# Substitutions in an antibody Fv modelled against DNA gyrase subunit A

The binder covers a mostly helical surface of DNA gyrase subunit A from Micrococcaceae, where a hydrophobic patch lies among acidic residues, arginines and glutamines.

Target sequence, possibly a single domain: MTPEEELQNQRETLMILEVIIQAIDRHEEVFQAIENTESHVEALAALKELLGVGDMRARVVLDMQVRRFTVSERRNVEEQISLLKQEIGALD

Starting Fv: VH: QVQLQQSGAELVRAGSSVKMSCKASGYTYKYAAINWVKQRPGQGLEWIGYIDQRNGDTSYNEKFKGKTTLTVDRSSSTAYMQLRSLTSEDAAVYFCARHIIYSSLVNLLFFDSWGQGTTLTVSS VL: DIQMTQTTSSLSASLGDRVTISCRASQDIYYKVNWYQQKPDGTVKLLIYYLDTLQSGVPSRFSGSGSGTDYSLTISNLEHEDIATYFCQQYKSLPVTFGGGTKLEIK

Predicted complex (target, then binder):
């Protein structure tokens, strides 16, 4: 994997971590958006509009294990984001 | 560049043990795990398990739990797999492969970097 | 364990063709499929993850699709470098499992 390819992978990783944080912070809106949908396809469309993301990141949100939403888990994801931004900045 | 460098081919007697290595380089991001995958001719690919590079936590395929031990040396960024009580069924190519750890809320198990493979031959 | 089946073990096609490689899961895997390429020298690389997301550095002639239990890798405009074996892999549940592979040859 070239340095340029790894940098792009790290940017993709960051976008995934950021949508996880967004979904945690807006969890009531996320549940409201999908609870009235009749299919996986409708749920994906609702989440894409709510969160302003494409298909892959909306699927990530739908797959989140909501039973594990805790303050400590949010803090862990924020730490991962911080470390990854430092790595991306060092490669730029 | 991201690289997983595996130890060389092994020829080992049945009944003994072998330990092979996978050295990770080209990244410092610590939220990653090393997976091990077995490939026998005509049998496809089998997932053995992974080890978290940061904290050493493991997840094993039940099929391999009594056969394998996964370890990591964080100071050298090297993961190890030990296979015990070798039989002819253990003769295979073994790959190490990386996945990124995102959170306990999300499990994205895709292997974005692969080692070159270590060939294990078992003699009787 | 979730079984992944690639019923076509071997496939021949011509340069420039469009080829579709199929993979069937023993239960719904909710788009949680990845695709790998193994070259004749044994090297393995990720092509597509999470149904249809192209890995960095992979040509856009590769694409993924499917839903439920039925998934596909499509290679458009075949090139000689596409001679390889292609594996699907699910991660809906542990243990992650692979299809048996589809060997692609170019005549």
């Amino acid at each position: 994997m070239t340095p340029e390819e790894e940098l792009q992978n790290q940017r993709e990783t960051l976008m995934i971590l950021e949508v996880i944080i967004q979904a945690i912070d807006r969890h009531e809106e996320v549940f409201q958006a999908i609870e009235n949908t009749e299919s996986h396809v409708e749920a994906l469309a609702a989440l894409k509009e709510l969160l302003g993301v494409g298909d892959m990141r909306a699927r990530v949100v739908l797959d989140m294990q909501v039973r594990r939403f805790t303050v400590s888990e949010r803090r862990n994801v924020e730490e991962q984001i911080s470390l990854l931004k430092q790595e991306i900045g060092a490669l730029d | 560049q991201v690289q997983l460098q595996q130890s060389g081919a092994e020829l080992v007697r049945a009944g003994s043990s072998v330990k092979m290595s996978c050295k990770a380089s080209g990244y410092t991001y610590k939220y990653a795990a090393i997976n091990w995958v077995k490939q026998r001719p005509g049998q496809g690919l089998e997932w053995i398990g992974y080890i978290d590079q940061r904290n050493g936590d493991t997840s094993y395929n039940e099929k391999f739990k009594g056969k394998t031990t996964l370890t990591v040396d964080r100071s050298s960024s090297t993961a190890y797999m030990q296979l015990r009580s070798l039989t002819s069924e253990d003769a295979a190519v073994y790959f190490c492969a990386r996945h990124i750890i995102y959170s306990s809320l999300v499990n994205l198990l895709f292997f974005d970097s692969w080692g070159q493979g270590t060939t294990l031959t078992v003699s009787s | 364990d979730i079984q992944m089946t690639q019923t076509t073990s071997s496939l021949s096609a011509s340069l420039g063709d469009r080829v579709t490689i199929s993979c069937r899961a023993s239960q719904d895997i909710y788009y949680k499929v990845n695709w790998y390429q193994q070259k004749p020298d044994g090297t393995v690389k990720l092509l597509i993850y999470y149904l249809d997301t192209l890995q960095s550095g992979v040509p856009s002639r590769f694409s993924g699709s499917g839903s439920g239990t039925d998934y596909s890798l499509t290679i458009s405009n075949l090139e000689h470098e596409d001679i390889a074996t292609y594996f699907c892999q699910q991660y809906k549940s542990l243990p992650v499992t692979f299809g048996g592979g589809t060997k692609l040859e170019i005549k």

Binder residues are labelled HC (heavy chain) or LC (light chain), and unlabelled residues are the target's. Numbering is sequential along each chain, not by an antibody scheme. All structures and binding changes here are a computational model's predictions, not observations.

At the start, CDR-H3 lies over the patch around I16, CDR-H1 meets the helix carrying Q80 and E87, and the light chain surrounds R59.

## HC I101T/L105A

In CDR-H3, HC I101 grazes Q80, while HC L105 rests against I24, R68, F69 and E73 and shares a backbone hydrogen bond with Q65. The mutant ranks higher and becomes the best design so far.

HC T101 still only grazes Q80. HC A105 keeps the Q65 and R68 contacts, and both its backbone and HC S103 hydrogen-bond to E73. The loop may sit more comfortably, though this mutant cannot separate the two substitutions.

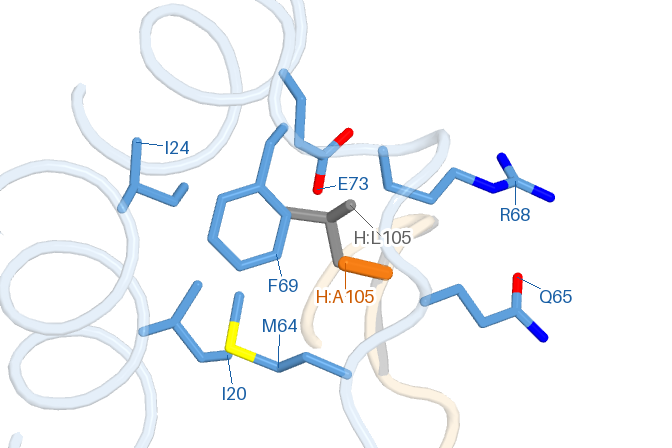
HC L105A near target I24, Q65, R68 and E73, with the old side chain gray, the new one orange and target residues blue. Throughout, dashed lines are the polar contacts of just the one model drawn; only those that persist from model to model count as bonds in the text.

## HC Y27K/Y29K

In CDR-H1, HC Y27 brushes E6 and E87, and HC Y29 hydrogen-bonds to Q80 and leans on L84. The pair is predicted to be harmful and is dropped.

Neither lysine finds a steady contact, despite nearby glutamates. Flexible, charged side chains may support this loop less well than rings.

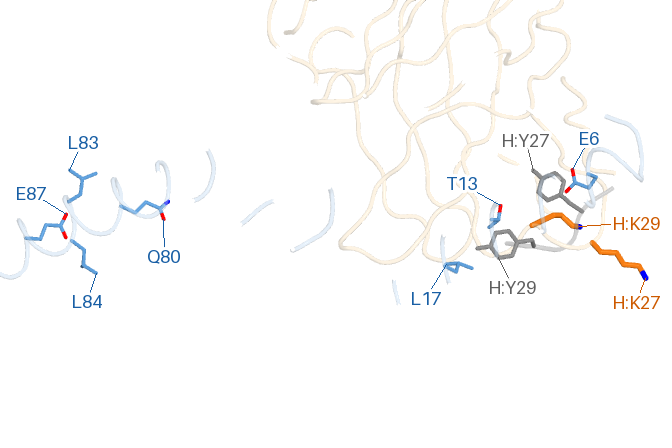
HC Y27K/Y29K with target E6, Q80, L84 and E87.

## LC Y31F/S56P

LC Y31 in CDR-L1 lies against H40 and R59. LC S56 in CDR-L2 touches Q8 and hydrogen-bonds to N9 and the E5 backbone. The ranking is about the same, and neither substitution is kept.

Phenylalanine preserves the ring's contacts, suggesting the hydroxyl is dispensable. Proline fits against E5, Q8 and N9, perhaps offsetting the missing hydrogen bonds.

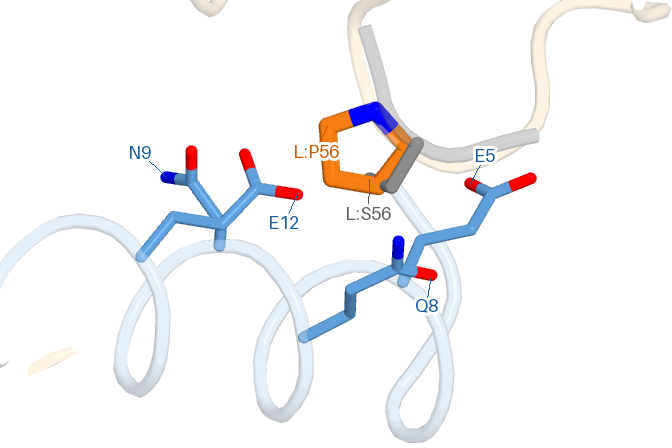
LC S56P beside target E5, Q8, N9 and E12.

## HC S104G

HC S104 in CDR-H3 hydrogen-bonds to R68 and E73 through both side chain and backbone. Glycine is predicted to be harmless but is not adopted.

The backbone bond to R68 survives, and HC S103 exchanges E73 for N76 and Q80, which may compensate.

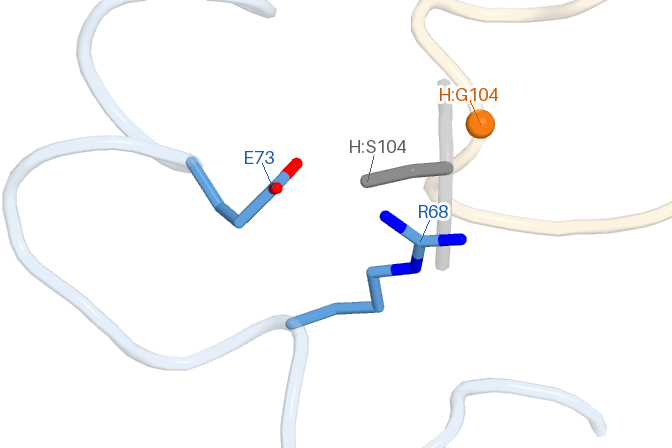
HC S104G with target R68 and E73.

## HC A105L

This reversion replaces HC A105, which touches R68 and bonds through its backbone to Q65 and E73. There is no clear predicted gain or loss, so alanine stays.

Leucine lies against R68 and E73, with a backbone bond to R68. Since undoing HC L105A costs little, HC I101T probably contributes more of the earlier gain.

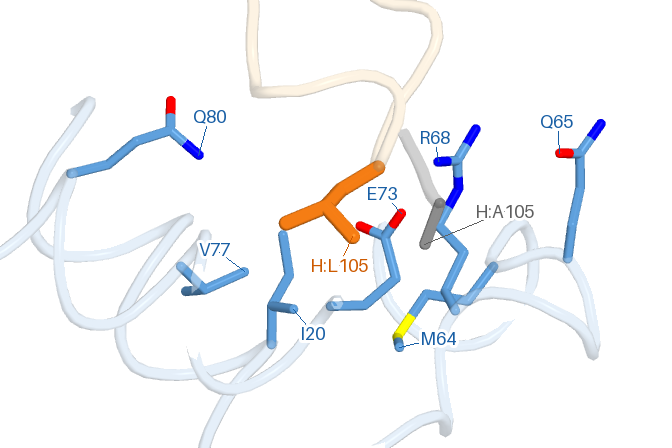
HC A105L among target Q65, R68 and E73.

## HC T28P and LC S56T

HC T28 in CDR-H1 hydrogen-bonds to E87, and LC S56 to N9 and the E5 backbone. The mutant is a poorer predicted binder and is set aside.

These bonds disappear, leaving HC P28 against E87 and LC T56 against E5 and Q8. The earlier tolerance of LC S56P points toward HC T28P, which removes a hydroxyl and stiffens the backbone, but neither substitution is isolated.

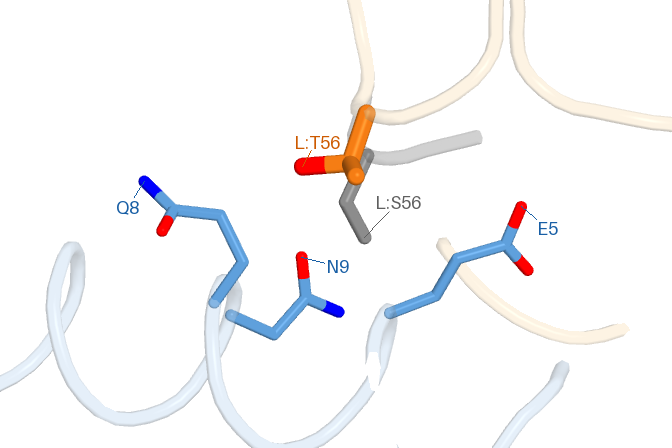
LC S56T beside target E5, Q8 and N9.

## HC L108I and LC Y31N

HC L108 in CDR-H3 rests on I16, and LC Y31 on H40 and R59. The result is a large predicted loss, and both substitutions are discarded.

HC I108 only skims V60, LC N31 has no steady partner, and neighbouring CDR-H3 contacts lapse. Asparagine probably cannot replace a broad ring, and isoleucine's earlier branching may fit the patch poorly. Either could dominate.

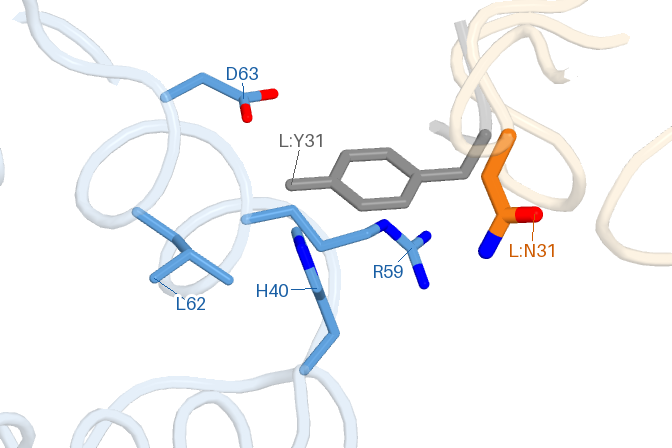
LC Y31N with target H40, R59 and D63.

## HC Y102W/V106N

Both CDR-H3 residues cover the hydrophobic patch: HC Y102 meets T13, I16 and L17, and HC V106 meets I20, V60 and M64. The mutant ranks level with the best design so far and is not retained.

Tryptophan keeps the tyrosine's contacts, suggesting either ring fits. Asparagine gives up hydrophobic packing for a hydrogen bond to R68, possibly an even trade.

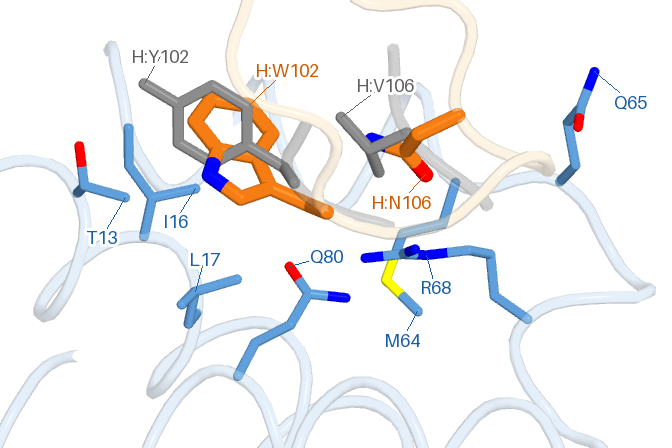
HC Y102W/V106N near target T13, I16, L17 and R68.

## HC V106W

HC V106, still against I20, V60 and M64, now changes alone. Tryptophan is predicted to be helpful and is carried forward.

Its ring lies against Q65 instead. HC Y102 gains a backbone bond to R68 and HC S103 one to Q80, while HC A105 loses its bond to Q65. The benefit may come from resettling the loop rather than filling the patch.

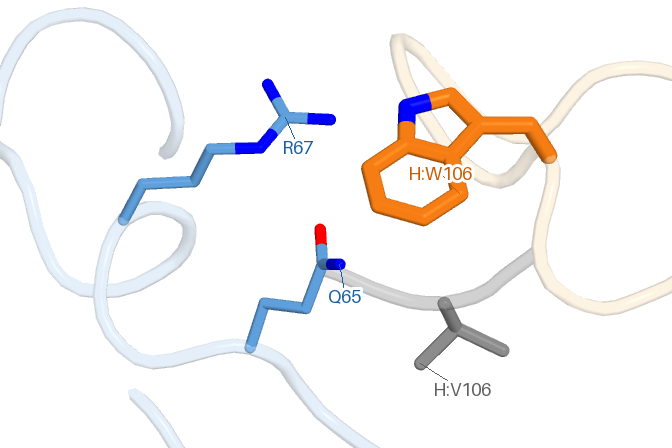
HC V106W with target Q65 and R67, the old binder laid onto the new pose.

## HC S104G alongside HC W106

In the resettled loop, HC S104 hydrogen-bonds to R67 and E73. This time glycine ranks lower, so serine stays.

Glycine makes only a backbone bond to R68, and HC Y29 loses Q80 and L84. HC S103 already engages N76 and Q80, so the compensation suggested earlier may no longer be available.

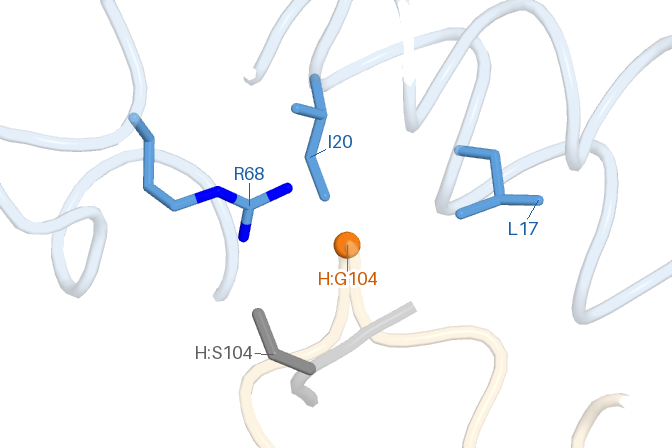
HC S104G with target L17, I20 and R68, the old binder laid onto the new pose.

## HC N107T/D112L

In CDR-H3, HC N107 brushes D63 and HC D112 hydrogen-bonds to N9. Predicted binding hardly moves, and the pair is not kept.

HC T107 remains marginal, while HC L112 lies against M1 and N9. That packing may balance the lost bond.

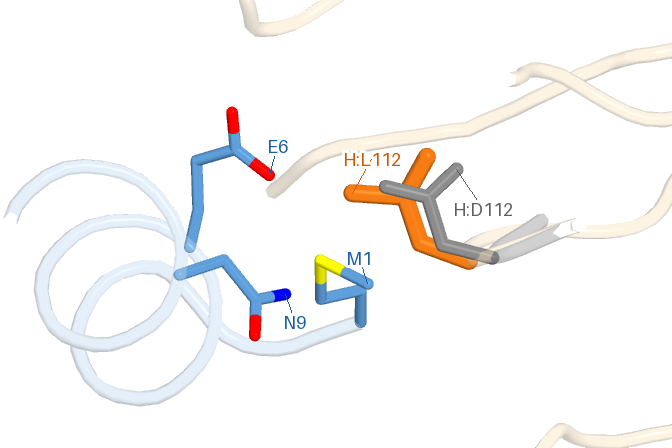
HC D112L beside target M1, E6 and N9.

## HC Y31Q

HC Y31 in CDR-H1 rests against Q80 and L83. Glutamine brings a predicted loss and is rejected.

It only grazes Q80, and HC Y29 also loses Q80 and L84, although HC W106 gains I16, I20 and V60. The ring likely helps seat CDR-H1 on this helix.

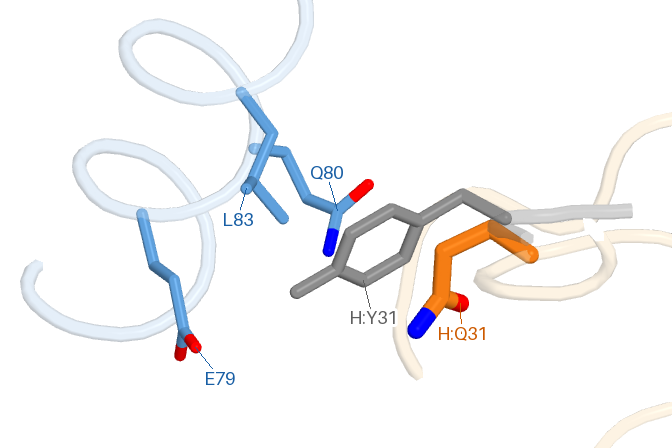
HC Y31Q with target E79, Q80 and L83.

## LC Y91F/K92N

Neither LC Y91 nor LC K92, both in CDR-L3, touches the target steadily. The mutant ranks far higher and becomes the best design so far.

The new residues make no steady contact either, and HC S104 and LC Y50 lose bonds to R67 and D63, respectively. The contacts do not explain the gain. Removing a hydroxyl and a positive charge might act through loop shape or electrostatics.

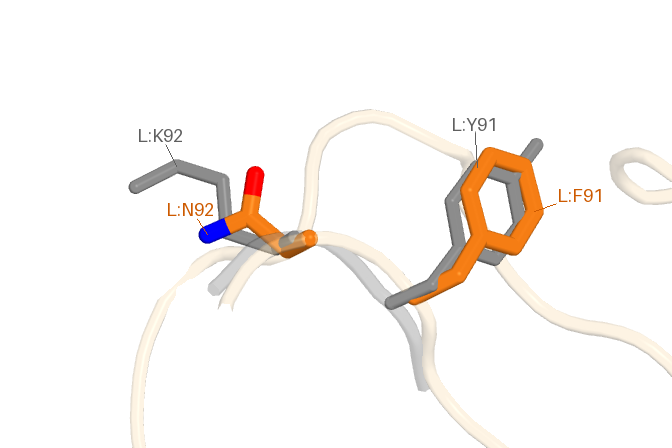
LC Y91F/K92N, with no target residue close enough to draw.

## HC Y29H

HC Y29 now hydrogen-bonds to Q80 and lies against Q80, L84 and E87. Histidine is predicted to be harmless, though tyrosine is retained.

HC H29 has no steady contact, but HC T28 gains L83 and HC L108 gains V60, perhaps compensating. The earlier double-lysine loss may therefore reflect added charge or the removal of HC Y27.

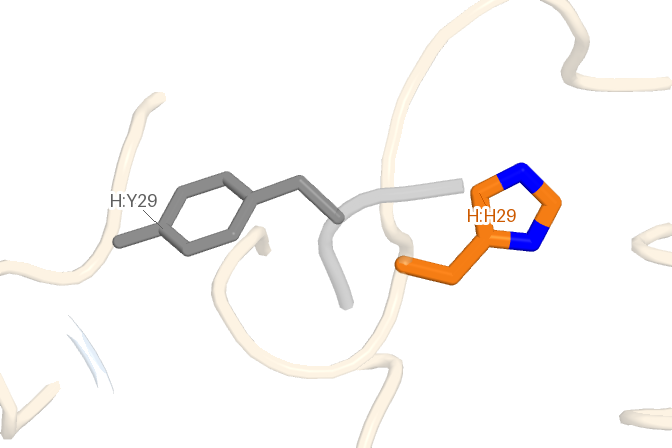
HC Y29H, the old binder laid onto the new pose, with no target residue close enough to draw.

## HC A105L alongside HC W106 and LC F91/N92

HC A105 by now has no steady target contact. Restoring leucine leaves the ranking essentially unchanged, and alanine remains.

Leucine reaches R67, R68 and E73, but these charged residues probably offer a hydrophobic side chain little reward.

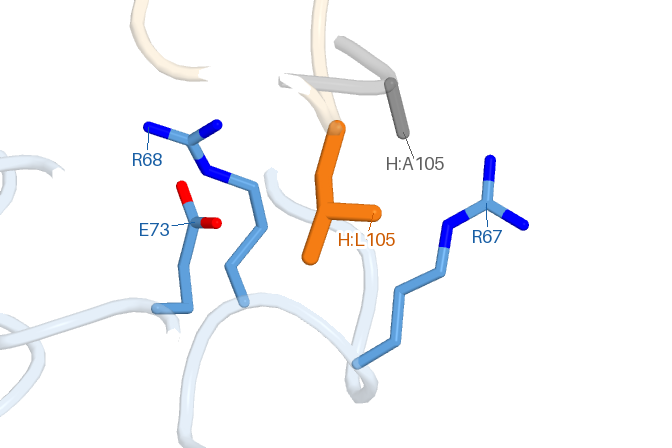
HC A105L with target R67, R68 and E73.

## The resulting design

The best design overall carries HC I101T/L105A/V106W and LC Y91F/K92N. It ranks far higher than the start, and its interface is predicted with confidence.

Final Fv: VH: QVQLQQSGAELVRAGSSVKMSCKASGYTYKYAAINWVKQRPGQGLEWIGYIDQRNGDTSYNEKFKGKTTLTVDRSSSTAYMQLRSLTSEDAAVYFCARHITYSSAWNLLFFDSWGQGTTLTVSS VL: DIQMTQTTSSLSASLGDRVTISCRASQDIYYKVNWYQQKPDGTVKLLIYYLDTLQSGVPSRFSGSGSGTDYSLTISNLEHEDIATYFCQQFNSLPVTFGGGTKLEIK

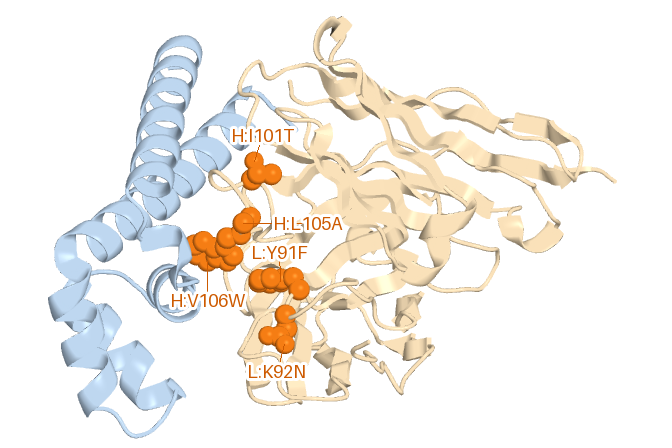
The final complex, target pale blue and binder pale orange, with side chains that differ from the start as orange spheres.

## What this target wants from a binder

The predictions favor aromatic rings at HC 31 against Q80 and, probably, at LC 31 against H40 and R59. Tyrosine or tryptophan at HC 102 covers T13, I16 and L17. Salt bridges from HC R98 to E6, LC K32 to D63 and LC D52 to R59 appear in both starting and final models, as does LC Y50 against M56, R59 and V60, though none is tested by substitution.

In CDR-H3, the predictions favor tryptophan at HC 106 with serine at HC 104, and probably threonine at HC 101. Alanine and leucine serve equally at HC 105. The largest predicted gain comes from LC F91/N92 as a pair, without steady target contact.

They disfavor glutamine at HC 31, glycine at HC 104 once HC W106 is present, and three combinations: HC Y27K/Y29K, HC T28P with LC S56T, and especially HC L108I with LC Y31N.